The target is bifunctional 4-hydroxy-2-oxoglutarate aldolase/2-dehydro-3-deoxy-phosphogluconate aldolase from Bacillaceae.

Target sequence: MIEKLKKDKIVAIFRNVPFEELLPQVDLLVENGIRIMEVTLDSPSALSSLYELKKRYDQDIHLGAGTVMRSEDVARVNDIGAEFIISPHIDIEVIKATKELGLTSIPGAFSPTEIATAHQYGADMIKVFPASTLGAEYVKNLKGPFSSIPFMATGGINEHNAKEFLESGYTSLGVGSSLTSVKDGDLIAFKQKVKAFTNLQLQ

Starting nanobody, numbered sequentially along the chain: QVQLAESGGGLVQPGGSLRLSCSASGGWDDIENMGWYRQAPGKQRELVASIFYLVPDYTNYADSVKGRFTISRDNVEKRVYLEMNNLKPEDTAVYYCNANTYDNPYWGQGTQVTVSS

Computed backbone of the complex, before any changes:
Amino acid sequence: MIEKLKKDKIVAIFRNVPFEELLPQVDLLVENGIRIMEVTLDSPSALSSLYELKKRYDQDIHLGAGTVMRSEDVARVNDIGAEFIISPHIDIEVIKATKELGLTSIPGAFSPTEIATAHQYGADMIKVFPASTLGAEYVKNLKGPFSSIPFMATGGINEHNAKEFLESGYTSLGVGSSLTSVKDGDLIAFKQKVKAFTNLQLQ
Amino acid sequence: QVQLAESGGGLVQPGGSLRLSCSASGGWDDIENMGWYRQAPGKQRELVASIFYLVPDYTNYADSVKGRFTISRDNVEKRVYLEMNNLKPEDTAVYYCNANTYDNPYWGQGTQVTVSS
């Protein structure tokens, strides 16, 4: 999973998206070259959404669960076929459960101590949220002591700033409504926006 | 759209206390994280404290304020607070309330805190 995150870079984050809107939006993303998806567990019907996405798209997408705060939820999403687990902070039991099931672990962390703890327990990548609020340069403070650890920028990432975050040293980007909805039904503007993201995959 | 309003700033002597309040309107349920940032003249804006809406809430503090400042929230009143104790001259700054959804950051207009004898 980490090699796919390094190559494709872009994760579309679905939070509070009704199932009726979910499938058409995932079709649109897959058609336009975005294939890594996250559904947050604090979303209504999140487990049903994960199940239907895996059933419909199977190998055409890479599916993960976000906002995973309990180790028993790791087992549930593993049974559905999720490949990666994003937690909002360091929870050692969530990290352990994720790694015991052979899944990719991506916990949130702010400090060098938290990152060292997550790495010690087998975390594969570190999520930085809220990335735009902290600034693209924030990752440089983290990479000094942790130069081999890949980082994902999440929060306020859009087509205008995505390149800057990657150039600053982030490995991957978590992107919300810029990718998970079509503003005012404007498919032309949406496709241009998606192309700005997918062009970063060629670099 | 989330709109933020700060209050509680002012002038205080070293060793004194202040309580900052931030009210949020529009989109409270979409907020993942709130925090306080500060900017002193000629310096970059820096994180002071942040809070994630977990069970229990997850809080972070800058090293310079640990043990002196406490961030908290009130979901009924849709507010975030910063309790600042044992204030020092180096705490003098404009303090900004911040809220983050996955899509956008939101900022208040700032409140001045001045610690001077």
């Amino acid at each position: 999973m980490i090699e796919k995150l390094k190559k494709d870079k872009i994760v579309a984050i679905f939070r509070n998206v009704p199932f009726e809107e979910l499938l058409p939006q995932v079709d649109l993303l897959v058609e336009n070259g975005i294939r890594i998806m996250e559904v947050t567990l604090d979303s209504p019907s999140a487990l049903s959404s994960l199940y239907e996405l895996k059933k419909r798209y199977d190998q055409d997408i890479h599916l993960g669960a976000g906002t995973v705060m309990r180790s028993e939820d790791v087992a549930r999403v593993n049974d559905i076929g999720a490949e990666f687990i994003i937690s909002p902070h360091i929870d050692i039991e969530v990290i352990k459960a994720t790694k015991e099931l052979g899944l990719t672990s991506i916990p949130g962390a702010f400090s060098p101590t938290e990152i060292a703890t997550a790495h010690q327990y087998g975390a594969d990548m570190i999520k930085v949220f809220p990335a735009s609020t902290l600034g693209a340069e924030y990752v440089k403070n983290l990479k000094g002591p942790f130069s081999s650890i890949p980082f994902m920028a999440t929060g306020g990432i859009n087509e205008h700033n995505a390149k800057e975050f990657l150039e600053s040293g982030y490995t991957s980007l978590g992107v919300g409504s810029s990718l998970t909805s079509v503003k005012d039904g404007d498919l032309i503007a949406f496709k241009q926006k998606v192309k700005a993201f997918t062009n970063l995959q060629l670099q | 759209q989330v709109q933020l309003a700060e209050s509680g700033g002012g002038l205080v002597q070293p060793g004194g206390s202040l309580r900052l309040s931030c009210s949020a309107s529009g989109g409270w349920d979409d907020i993942e994280n709130m925090g306080w940032y500060r900017q002193a003249p000629g310096k970059q804006r820096e994180l002071v404290a942040s809070i994630f809406y977990l069970v229990p809430d997850y809080t972070n503090y800058a090293d310079s304020v640990k043990g002196r400042f406490t961030i908290s929230r009130d979901n009924v009143e849709k507010r975030v607070y910063l309790e600042m104790n044992n204030l020092k001259p180096e705490d003098t700054a404009v303090y900004y309330c911040n809220a983050n959804t996955y899509d956008n950051p939101y900022w208040g207009q700032g409140t001045q805190v001045t610690v001077s004898s």

All structures here were computed, and every statement about binding is a prediction drawn from them rather than a measurement.

The first variant combined D103Y and P105N in CDR3, and predicted affinity decreased. D103 had hydrogen-bonded to target S177, including its backbone, while P105 only grazed target S132, T133 and G156. The variant could not be placed reliably, so losing the aspartate's bonds was only a possible cause.

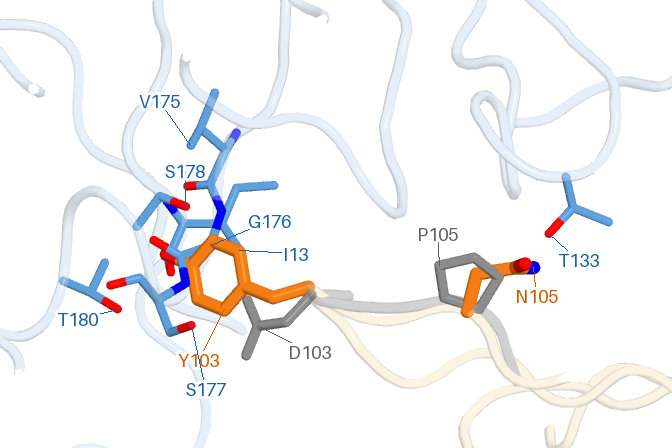
D103Y and P105N overlaid on the starting pose near target T133 and S177, with old side chains gray, new ones orange and target residues blue. Each close-up shows one of several predicted models, with close polar atoms joined by dashes; a bond that most other predictions lack is treated as absent in the text.

Y102L, also in CDR3, produced a large increase in predicted affinity. The tyrosine had lain against target I13, R15, T40, F129 and T154. Leucine touched I13 and G176 and kept the backbone hydrogen bond to target G156. Elsewhere, binder Y58 settled against target E114, and binder E32 no longer sat near the like-charged target D42. A smaller aliphatic side chain apparently fitted better despite reaching less of the target. This variant became the parent sequence.

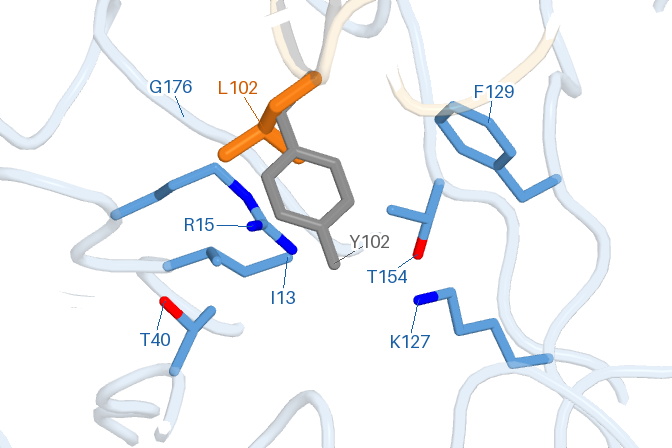
Y102L among target I13, R15, F129 and G176.

With E32Y in CDR1 and N100S in CDR3, predicted affinity decreased sharply. E32 had formed a salt bridge with target R15, and N100 had rested on target F129 and P130 while hydrogen-bonding to T133. No dependable pose emerged, but tyrosine lacks the charge for that bridge, and serine may have been too short to replace asparagine.

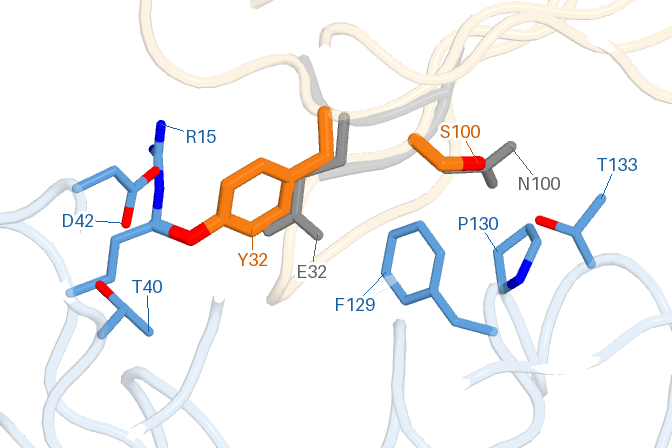
E32Y and N100S beside target R15, F129 and T133.

The CDR3 pair N98D and L102E also brought a large decrease in predicted affinity. N98 had only brushed target T133, whereas L102 had sat against target I13 and G176. Putting a carboxylate in that nonpolar setting was plausibly costly, although the binding mode was unresolved.

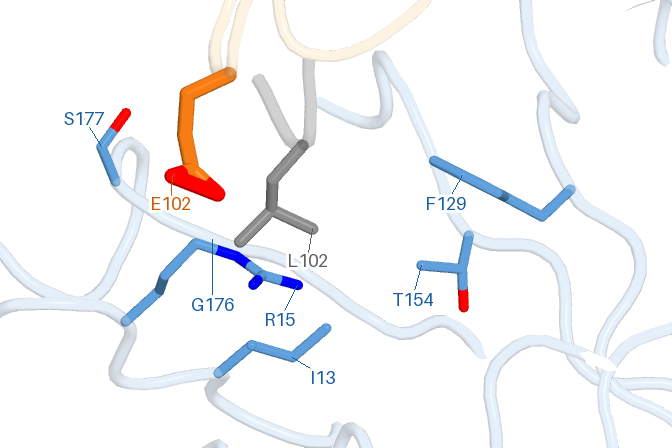
L102E near target I13, R15 and G176.

Predicted affinity decreased steeply when L102F was paired with D103R. These substitutions returned a ring to the site beside target I13 and replaced the acidic partner of target S177 with a long cation. The model settled on no clear arrangement, and either could have been responsible.

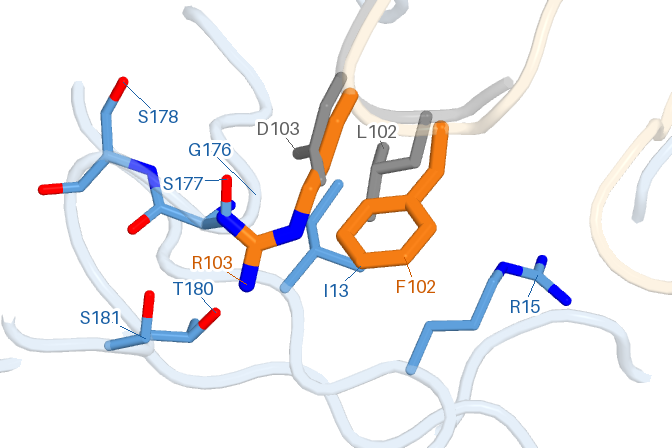
L102F and D103R overlaid on the parent's pose near target I13, G176 and S177.

N33M in CDR1 and L54I in CDR2 together increased predicted affinity. Methionine kept the asparagine's contacts with target F129 and P130 and added F110, a patch suited to a flexible nonpolar chain. Isoleucine stayed on target P88 but left H89, which binder V55 took up. Binder F52 moved from target F110 and F129 to P88. Both substitutions entered the parent sequence, with their separate contributions unknown.

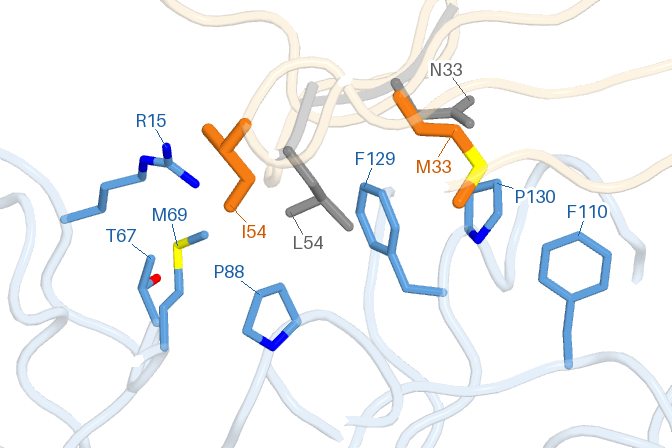
L54I and N33M beside target P88, F110, F129 and P130.

For Y58F in CDR2 with D103A, the decrease in predicted affinity was large. Y58 had lain against target H89 and E114 and hydrogen-bonded to the latter, while D103 had bonded to target S177. Both substitutions removed hydrogen-bonding groups, but the predicted complex was too uncertain to show which loss mattered.

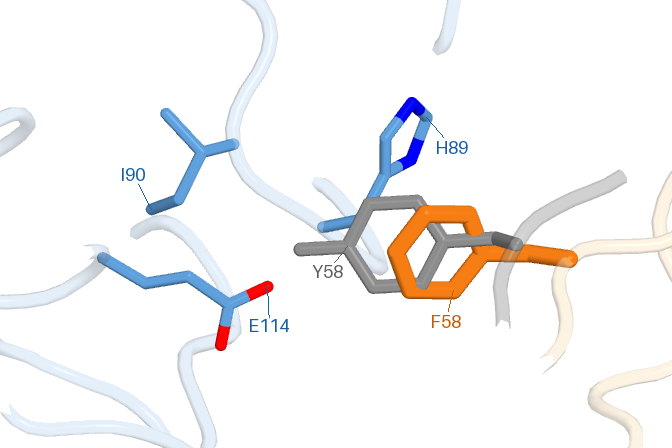
Y58F near target H89, I90 and E114.

Two CDR2 substitutions, S50I and I54T, decreased predicted affinity. Isoleucine at 50 turned a glancing contact with target F110 into firm packing, while threonine at 54 left target P88 for M69. Binder L47 lost F110 as Y58 gained it, and the contacts of binder V55 with target H89 and of Y58 with target E114 loosened. Binder E32 again approached target D42. The added packing apparently did not repay these shifts.

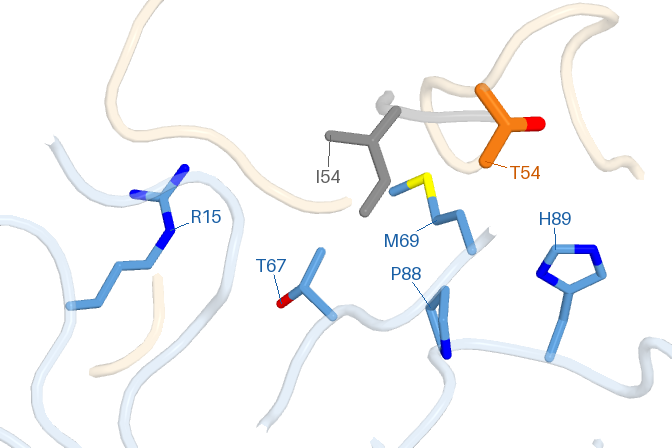
I54T beside target M69, P88 and H89.

Combining S50Q with L102F decreased predicted affinity substantially. Glutamine only skimmed target F110, F129 and P130. Phenylalanine kept target I13 and G176 and reached R15, but the backbone hydrogen bond to G156 disappeared. Binder N100, V55 and Y58 also lost packing against target F129, H89 and E114, respectively, though binder Y37 and I54 gained contacts. The ring may have pushed CDR3 out of register, but S50Q could have contributed.

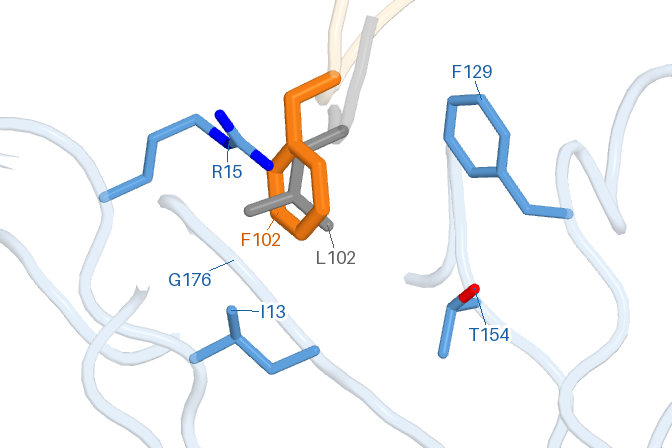
L102F among target I13, R15, F129 and G176.

A variant carrying M33F and P105N showed a marked decrease in predicted affinity and yielded no trustworthy pose. M33 had fitted against target F110, F129 and P130, where a rigid ring might have been harder to accommodate. Replacing P105, which made little contact, could also have loosened CDR3.

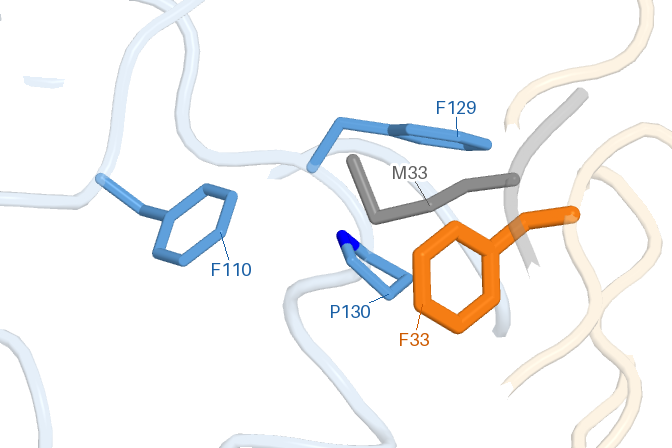
M33F against target F110, F129 and P130.

Predicted affinity was essentially unchanged by Y58D with N104R in CDR3. Aspartate gave up the tyrosine's hydrogen bond to target E114 and sat near that like charge, but it formed a hydrogen bond with target H89, perhaps in compensation. Arginine, like the asparagine before it, only grazed target G156. Binder V55 replaced F52 against target P88. The parent sequence was retained.

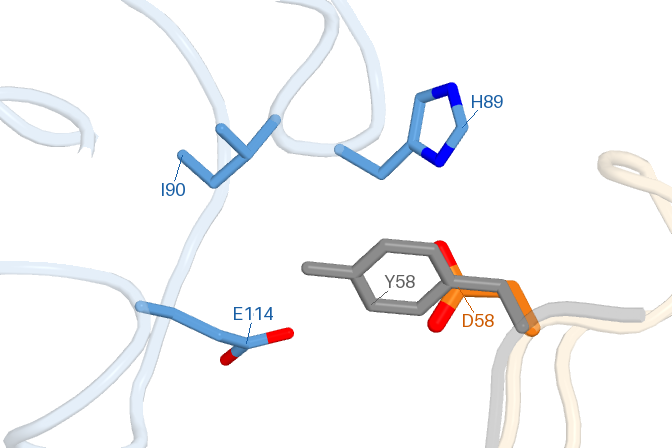
Y58D beside target H89, I90 and E114.

N100V and P105L decreased predicted affinity by a wide margin. Valine kept target F129 and P130 and added G155, but could not reproduce the hydrogen bond to T133. Leucine pressed more closely on target S132 and T133 than proline had. Binder T101 gained a backbone bond to target G156, while binder M33 lost target F110, and F52 and Y58 shifted. More nonpolar contact apparently failed to offset the lost side-chain bond and the rearrangement.

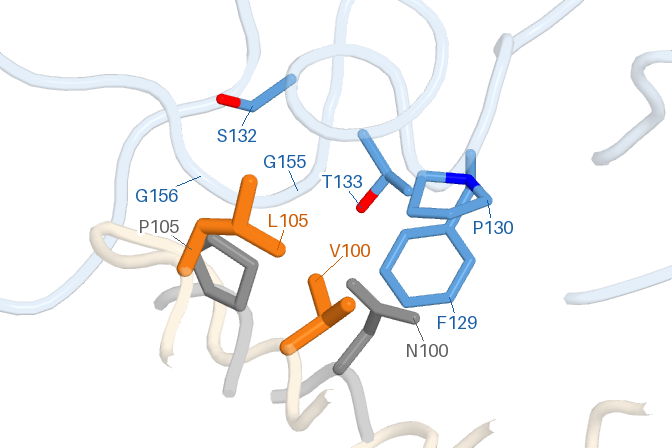
N100V and P105L near target F129, P130, S132 and T133.

Introducing E32R and L102Y led to a large decrease in predicted affinity, with no reliable placement. Arginine put a positive charge where E32 had paired with target R15, which would be expected to repel. Tyrosine undid the earlier favorable substitution beside target I13.

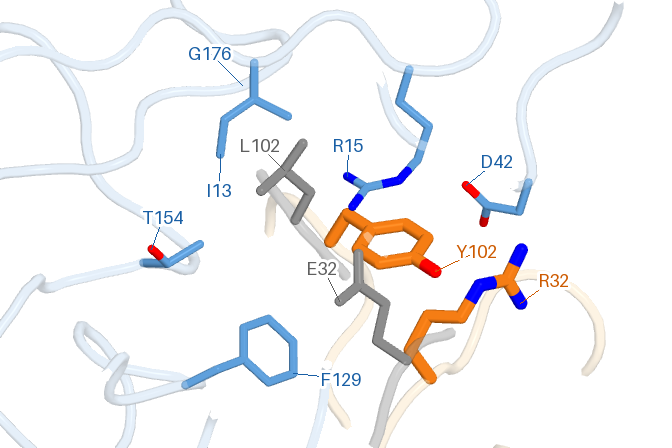
L102Y and E32R near target I13, R15 and D42.

On its own, L102P greatly decreased predicted affinity. Leucine had contacted target I13 and G176 and made a backbone hydrogen bond with G156. Proline is shorter, lacks an amide hydrogen and constrains the loop, so it may have disrupted both interactions, although the pose was unresolved.

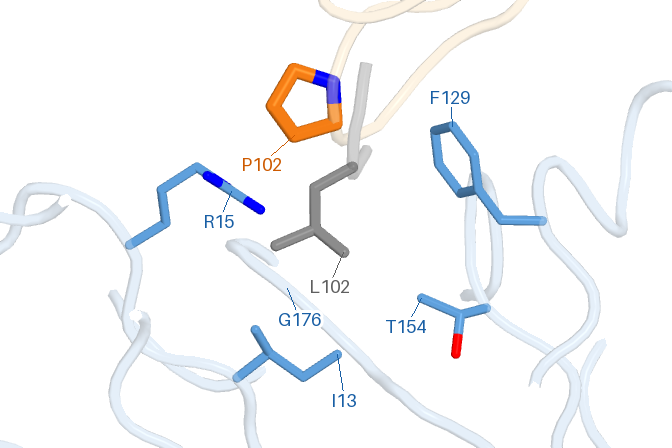
L102P near target I13, T154 and G176.

F52L with N100D likewise decreased predicted affinity heavily and left the binding mode uncertain. Leucine shrank the side chain touching target P88. Aspartate preserved the shape of N100 but removed its ability to donate a side-chain hydrogen bond to target T133, and added charge beside target F129 and P130. That seemed the likelier cause, though it was not tested alone.

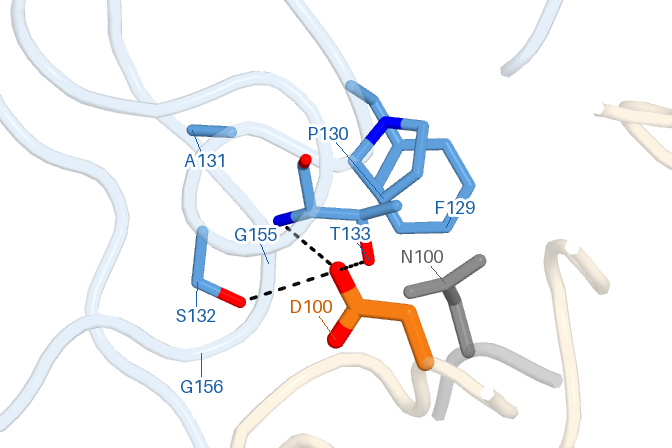
N100D beside target F129, P130 and T133.

The CDR2 substitutions F52M and P56E increased predicted affinity, and both were carried forward. Methionine lay against target P88 as phenylalanine had, and neither proline nor glutamate at 56 made steady contact with the target. The contacts did not explain the gain.

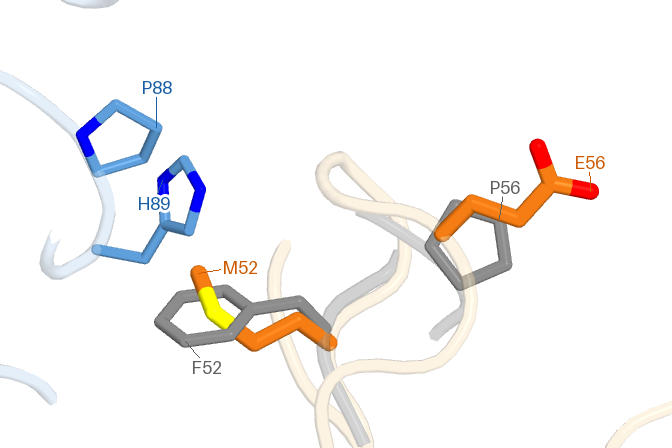
F52M and P56E near target P88 and H89.

This variant was the best overall. It carried N33M, F52M, L54I, P56E and Y102L, with a confidently modelled interface and a large increase in predicted affinity over the start.

Final sequence: QVQLAESGGGLVQPGGSLRLSCSASGGWDDIEMMGWYRQAPGKQRELVASIMYIVEDYTNYADSVKGRFTISRDNVEKRVYLEMNNLKPEDTAVYYCNANTLDNPYWGQGTQVTVSS

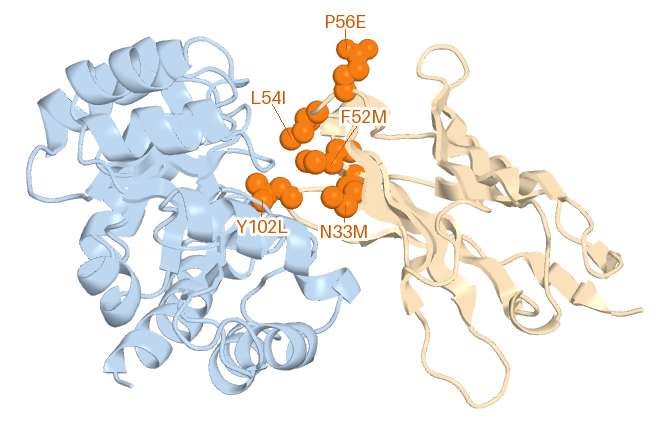
The whole final complex, with the target pale blue, the binder pale orange and side chains that differ from the start as orange spheres.

The predictions favored leucine at binder position 102, against target I13 and G176, with its backbone bonded to G156. Leucine's advantage over tyrosine and proline was shown by single substitutions. They also favored keeping binder E32 opposite target R15, N100 bonded to target T133 and D103 bonded to target S177. Every variant that replaced one of these had lower predicted affinity, though each carried a second substitution.

Nonpolar side chains were favored elsewhere: binder M33 on target F110, F129 and P130, and binder M52, I54 and V55 around target P88 and H89. Framework residues supported them, with binder L47 and N60 on target F110, and Y37 and W107 on target T133. Binder Y58 linked target H89 and E114, although aspartate was tolerated there alongside N104R.

The predictions argued against rings or an acid at binder position 102 and against removing the polar anchors. Variants that enlarged S50 or replaced P105 also fared worse, always in combination, and added contact alone was a poor guide to predicted affinity.